Antibody variants against a FeoA domain-containing protein

A loop phenylalanine, with arginines nearby, marks this site on a FeoA domain-containing protein from Actinomycetaceae. The binder is an antibody Fv. Every structure and every verdict on binding here comes from computation, not measurement.

Target: MTATEMPLARARAGSLVELTNLHMPTTLRMQELGLRAGAHAAVAARGAFGGVVLNVAGSRLAVDRHSAQLITVRTLGDAA

Starting design: VH: QVQLVQSGAEVQKPGASVKVSCKASGYTFTDNPINWVRQATGQGLEWMGWMDPEDGDTGYAQKFQGRVTLTRNTSISTAYMELTSLRSEDTAVYYCATIDSSDPGTGTIFVYWGQGTLVTVSS VL: DIQLTQSPSSLSASVGDSVTITCRASQGISNNLAWYQQRPGKVPEVLIYAASRLQSGVPSRFSGSGSGTDFTLTISSLQPEDVATYYCQKTVEDPATFGQGTRLEIK

Modelled complex:
Amino acid sequence: MTATEMPLARARAGSLVELTNLHMPTTLRMQELGLRAGAHAAVAARGAFGGVVLNVAGSRLAVDRHSAQLITVRTLGDAA
Amino acid sequence: QVQLVQSGAEVQKPGASVKVSCKASGYTFTDNPINWVRQATGQGLEWMGWMDPEDGDTGYAQKFQGRVTLTRNTSISTAYMELTSLRSEDTAVYYCATIDSSDPGTGTIFVYWGQGTLVTVSS
Amino acid sequence: DIQLTQSPSSLSASVGDSVTITCRASQGISNNLAWYQQRPGKVPEVLIYAASRLQSGVPSRFSGSGSGTDFTLTISSLQPEDVATYYCQKTVEDPATFGQGTRLEIK
């Protein structure tokens, strides 16, 4: 993990991120949304259970803490 | 063995503030958010908010926004809940609780709870 | 904010009975619901997560069902140790709201 990469679990709400690696099997929902290395997503929220809500291709996806710790991202700036 | 050990009972006057501590052991403190839940005598559980020890980020229940502050000291694996402008209806047992993020299932439940801290607000 | 309303607020039943407690969310929450048991004088303990999945170590007489807005906890063959207050909780996304609780007593 480079100095500019971090686990998705640590990405700030309101940021735009690029997925750099997925160290876990993807769910069907993730596959349908094209959530793979190189994909862009906006971090919509973080929550009580440590998960992350993403906006991906106009849809909302909740990622649990376990999975969010296994996905690496690069911050691209603030989401629009 | 995961443990959350809270500070002792408090008695406060209306208008004062209280700060409750929650010391974690048996896991990596920064892996899991700490939640705070209160329960007035004979009443239900009331979620107050969360704090992620990794970066100190927080989220609060709307009812407590502006009155509660959740913080941590990572060097001693301790979370804190501070509630200000106390009133008699704030008399309750305050719990810290956390998830187990090692598995997606246990990451959606408060698996580990502190023993609770009684805060009494009286004139 | 999402509200969770439990029914009934309290109930009394005999050992061996089957009892049902409901939880209704004011908006759809998919299967993002947990059930907790709080015995008198104890901290809450989880029974069910993801609406229907039994937590490790929980007796199989506890079961959960539902999705969307309507959820049910069922206790079959009620035992004396089941005297407790039961809470539903919305999970995954904030707020992590609890229902108001259902107090179960044995006749």

Numbering is sequential along each chain. At the start, target F49 lies among heavy-chain P33, I99 and F110 and light-chain T91 and A96, while acidic CDR-H2 residues pair with target arginines.

Problem: How does heavy-chain D57H, in CDR-H2, compare with the starting design?

Solution: Predicted binding is about the same, so the start remains the running best. Histidine rests against target R46 in place of a salt bridge, and the heavy-chain T30 backbone gains a hydrogen bond to target R65. This particular bridge seems dispensable.

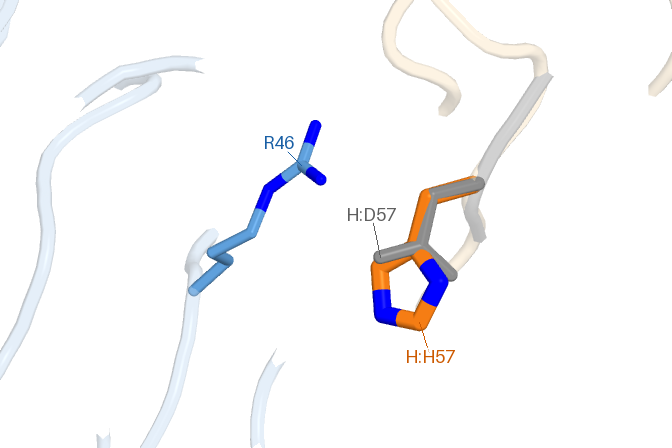
Heavy-chain D57H beside target R46, with the old side chain gray, the new one orange and the target blue. Here and below, any dashes link polar atoms that lie close in one sampled model; the text follows the consensus of the predictions, so the two can differ.

Problem: What follows from heavy-chain I109A with light-chain Q55L+V92L?

Solution: This variant is expected to be a stronger binder and becomes the running best. In CDR-L3, the longer L92 settles against target A62 and D64, where valine only grazed the surface. Position 109 still skims target F49, and light-chain 55 makes no lasting contact. Heavy-chain N32 gains a hydrogen bond to target R65, although other links to R65 and H66 go. Leucine's reach may explain the gain, but no change is isolated.

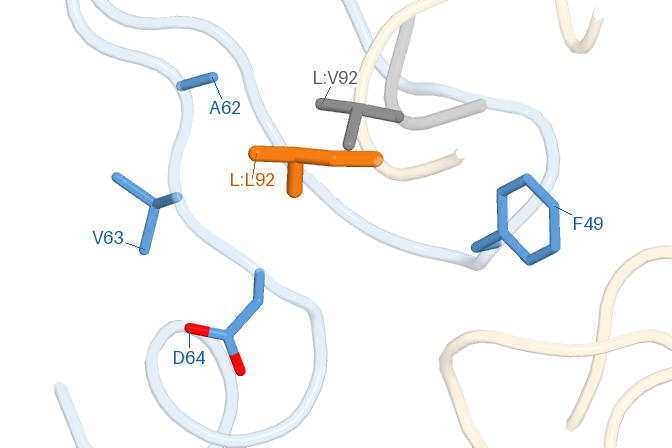
Light-chain V92L with target F49, A62, V63 and D64.

Problem: How does heavy-chain D52H+S101R with light-chain Q89G fare?

Solution: It is predicted to impair binding severely. H52 touches target R65 but gives up aspartate's salt bridge to R46, while R101 and G89 hold no contact. Removing an acid and adding a base plausibly suits this arginine-rich surface poorly.

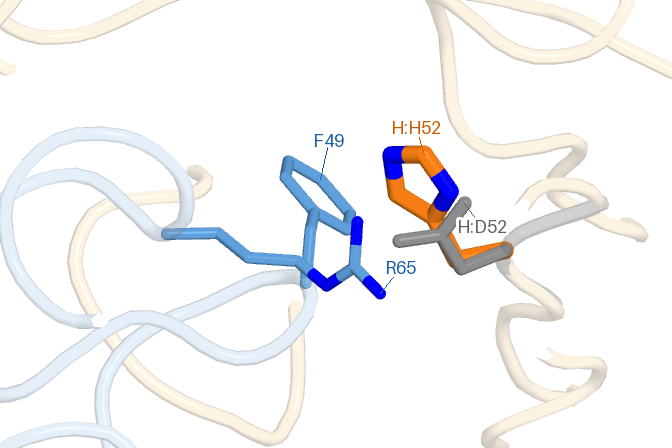
Heavy-chain D52H with target F49 and R65, the old binder overlaid on the new pose.

Problem: What happens with heavy-chain F110I and light-chain Q89W+K90M?

Solution: A much weaker binder is expected. Isoleucine loses the ring's contact with target F49, both changed light-chain residues lose their faint touch on it, and light-chain A96 parts from it too. The hydrophobic pocket appears to loosen.

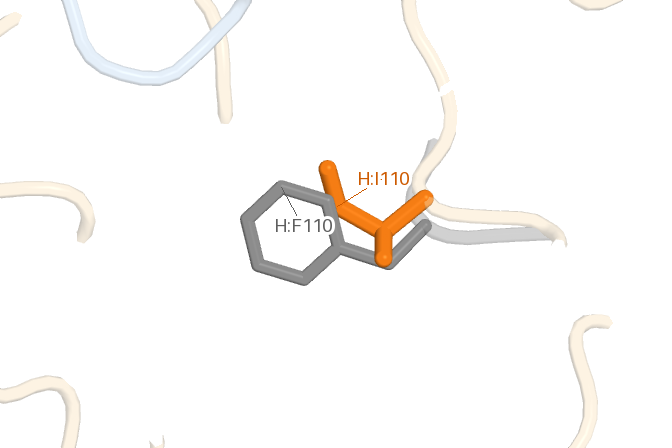
Heavy-chain F110I, the old binder overlaid on the new pose, with no target residue near enough to draw.

Problem: Where does heavy-chain I99V+T108R with light-chain K90D stand?

Solution: Predicted binding falls sharply. In CDR-H3, the shorter V99 keeps target F49 but no longer reaches R65, and light-chain L92 leaves target A62 and D64. R108 and D90 put charges at the fringe of F49, which may also cost something.

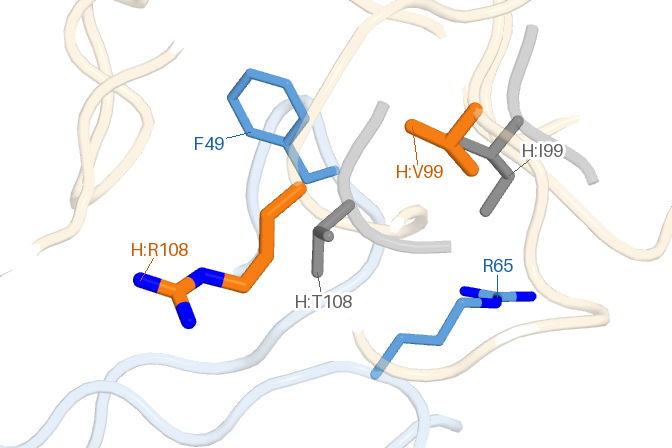
Heavy-chain I99V+T108R with target F49 and R65.

Problem: What does heavy-chain D55S+T108Y with light-chain L92F do?

Solution: It is expected to be a far weaker binder. Y108 reaches target D64 and F92 adds target V63, but heavy-chain positions 55 and 57 both lose salt bridges to target R46. The added aromatic contact apparently cannot compensate.

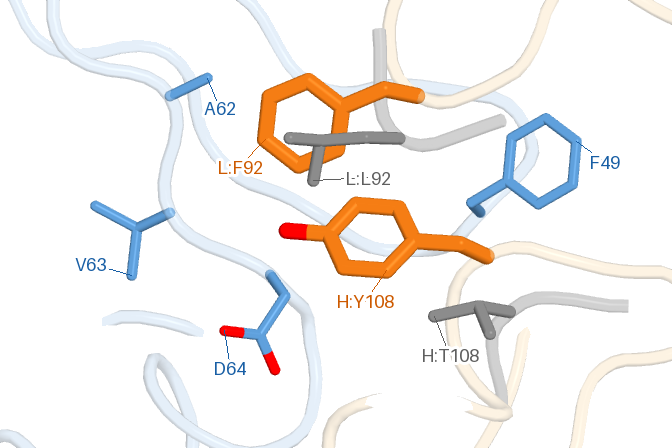
Light-chain L92F and heavy-chain T108Y with target F49, A62, V63 and D64.

Problem: What is the effect of heavy-chain W50I alone, in CDR-H2?

Solution: This change is predicted to impair binding greatly. Tryptophan lies across target R46, G47 and A48, whereas isoleucine meets A48 and F49. A broad, flat ring probably covers the arginine and the glycine backbone as a small branched side chain cannot.

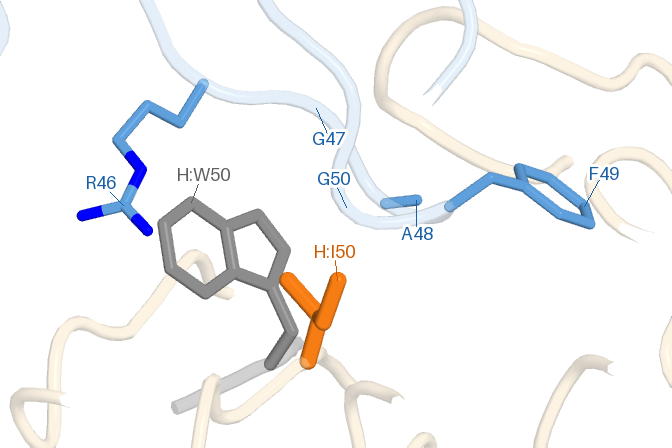
Heavy-chain W50I with the target stretch from R46 to G50.

Problem: And heavy-chain F110T alone, in CDR-H3?

Solution: A weaker binder is expected. Small, polar threonine loses target F49, as does light-chain A96, although light-chain Q89 now meets it. This suggests that position 110 needs hydrophobic bulk.

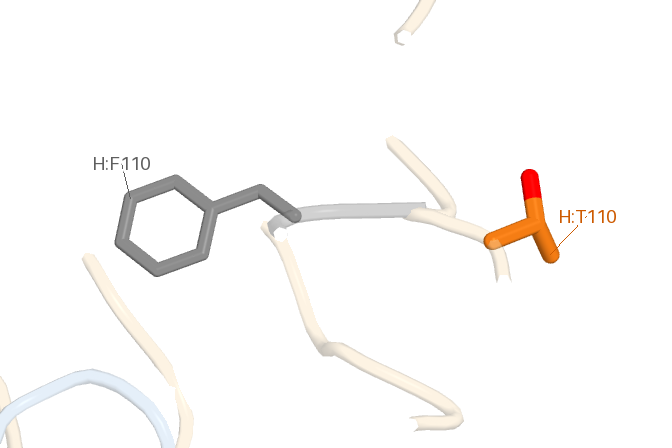
Heavy-chain F110T, the old binder overlaid on the new pose, with no target residue within drawing range.

Problem: How does heavy-chain P33W+A109Q with light-chain L92I compare?

Solution: The combination is predicted to impair binding heavily. In CDR-H1, W33 spreads over target R46, G47 and A48 but gives up proline's contact with F49. I92 only brushes the target, losing leucine's fit against A62 and D64, and position 109 stays peripheral. Wider coverage seems no substitute for those contacts.

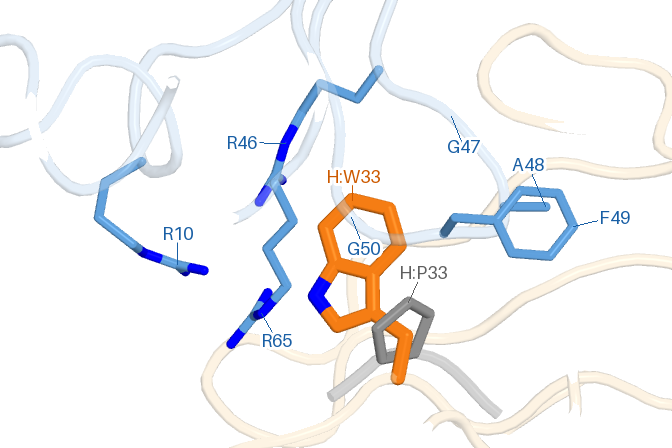
Heavy-chain P33W with target R10, R46 through G50, and R65.

Problem: What comes of heavy-chain P33E+E54L with light-chain L92G?

Solution: It is expected to be a much weaker binder. The complex cannot be placed reliably, so new contacts offer no explanation. The changes remove the proline beside target F49, an acid near target R10 and the leucine against target A62 and D64.

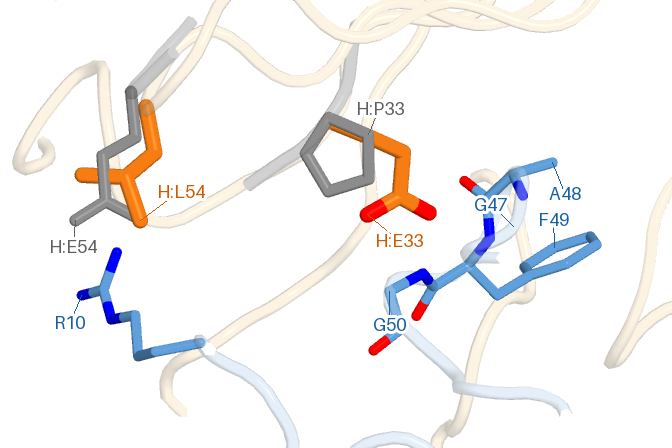
Heavy-chain P33E+E54L overlaid on the earlier design's pose, with target R10 and G47 through G50.

Problem: How does heavy-chain D52W+F110M with light-chain D94E fare?

Solution: It is predicted to impair binding. W52 touches target R46 and G50 and hydrogen-bonds to the G47 backbone, but cannot form aspartate's salt bridge. E94 loses a hydrogen bond to the target A48 backbone, while M110 retains target F49. The lost polar contacts may be responsible.

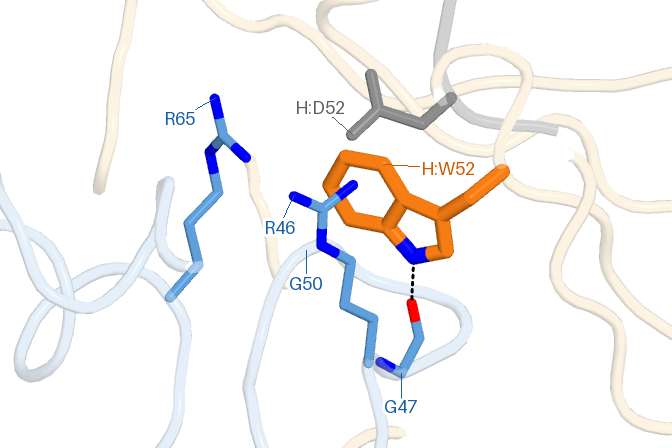
Heavy-chain D52W with target R46, G47, G50 and R65.

Problem: What does heavy-chain F110W do by itself?

Solution: Predicted binding is essentially unchanged, and the running best keeps phenylalanine. Tryptophan also rests against target F49, so a larger ring seems tolerated without adding anything.

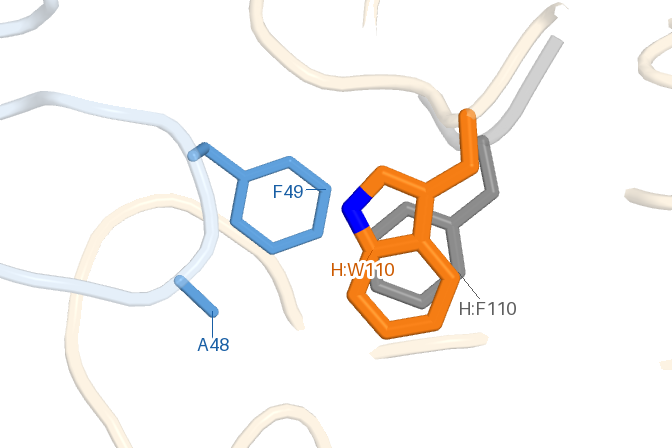
Heavy-chain F110W with target A48 and F49.

Problem: What about heavy-chain T108N with light-chain E93L+D94P?

Solution: A far weaker binder is expected. L93 keeps target A62 but loses the salt bridge to R60, P94 trades the hydrogen bond to target A48 for contact with G47, and N108 stays marginal. Heavy-chain D55 and D57 also lose their bridges to target R46. Removing these acids probably worsens the charge match.

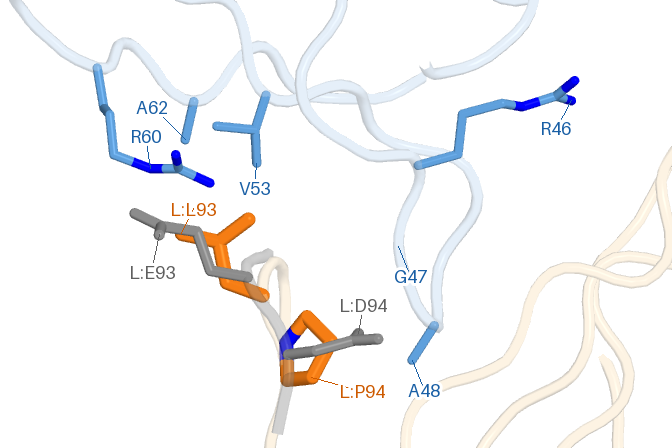
Light-chain E93L+D94P with target R46, G47, A48, V53, R60 and A62.

Problem: Where does heavy-chain W50F+P104Q with light-chain L92M stand?

Solution: This set is predicted to impair binding. F50 meets the same target residues as tryptophan, but Q104 loses target H66, M92 keeps target D64 without A62, and heavy-chain D57 loses its bridge to target R46. Any of these could contribute.

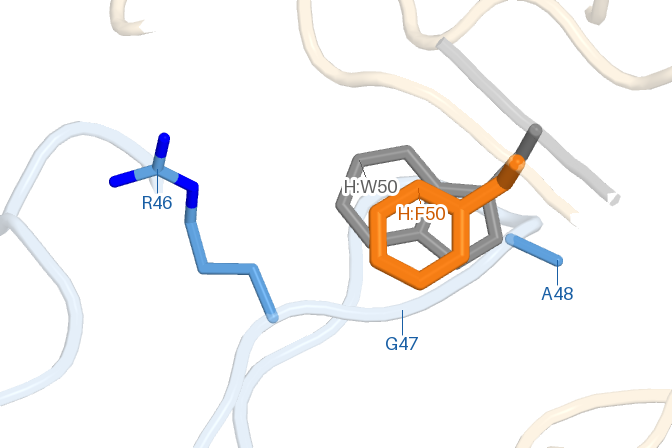
Heavy-chain W50F with target R46, G47 and A48.

Problem: What is the effect of heavy-chain D55Y alone, in CDR-H2?

Solution: It is predicted to improve binding and is carried into the running best. Tyrosine gives up the salt bridge to target R46, but lies against R12 and R46 and hydrogen-bonds to the R10 backbone. Heavy-chain E54 now pairs with R46. The ring seems to add contact while its neighbor maintains charge pairing, outweighing the loss of heavy-chain W47 and light-chain D94 contacts with target A48.

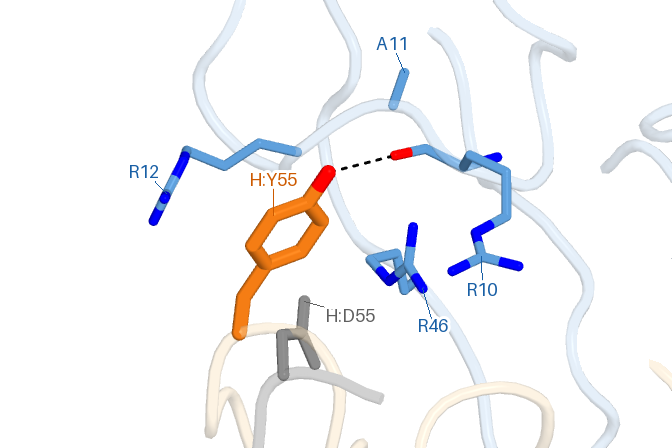
Heavy-chain D55Y with target R10, A11, R12 and R46.

Problem: What follows from heavy-chain T30N+Y55F with light-chain L92I?

Solution: This variant is expected to be a much weaker binder. F55 touches target A11, R12 and R46 but, lacking a hydroxyl, loses the hydrogen bond to R10. Heavy-chain E54 loses its bridge to target R46, I92 loses target A62, and position 30 still only skims target R10. Both the hydroxyl and leucine's shape may matter, though their effects are not separated.

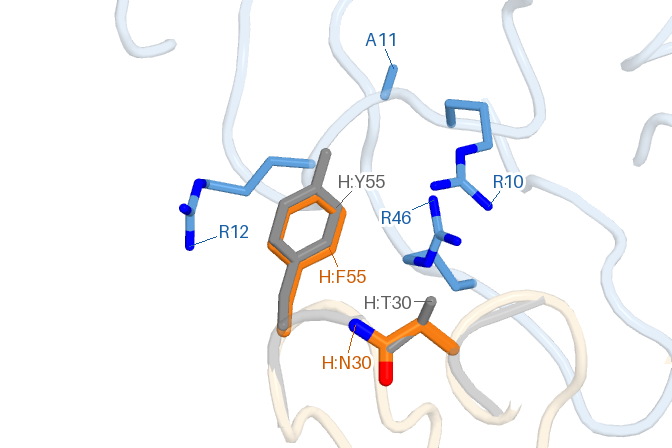
Heavy-chain T30N+Y55F with target R10, A11, R12 and R46.

The best design overall carries heavy-chain D55Y+I109A and light-chain Q55L+V92L. It is expected to be a stronger binder than the start, and its interface is modelled with confidence.

Final design: VH: QVQLVQSGAEVQKPGASVKVSCKASGYTFTDNPINWVRQATGQGLEWMGWMDPEYGDTGYAQKFQGRVTLTRNTSISTAYMELTSLRSEDTAVYYCATIDSSDPGTGTAFVYWGQGTLVTVSS VL: DIQLTQSPSSLSASVGDSVTITCRASQGISNNLAWYQQRPGKVPEVLIYAASRLLSGVPSRFSGSGSGTDFTLTISSLQPEDVATYYCQKTLEDPATFGQGTRLEIK

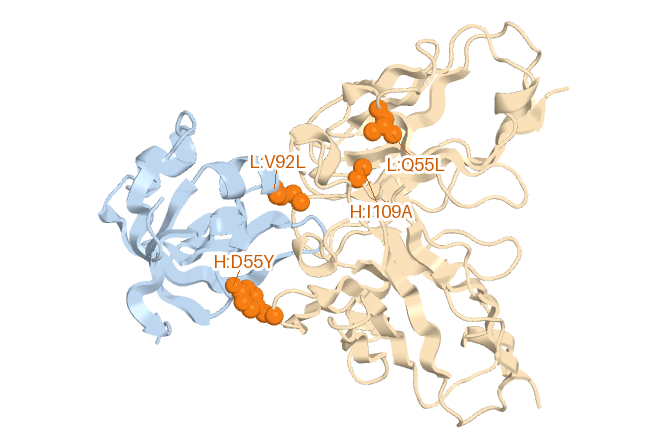
The final complex, target pale blue and binder pale orange, with side chains that differ from the start as orange spheres.

The predictions favor a hydrophobic pocket around target F49, built from heavy-chain P33, I99 and F110 and light-chain T91 and A96, with phenylalanine or tryptophan serving at 110. Beside it, they favor the broad ring of heavy-chain W50 over target R46 through A48. Light-chain L92 appears to suit target A62 and D64, although it is only ever changed alongside other residues.

Toward the target's arginines, the predictions favor acids at heavy-chain 52 and 54 and a tyrosine at 55, offering both a ring and a hydrogen bond. The clearest things to avoid are small, nonaromatic replacements at heavy-chain 50 and 110. Combined changes also argue, less directly, against replacing heavy-chain P33 or D52, shortening heavy-chain I99, or stripping the acids from light-chain 93 and 94.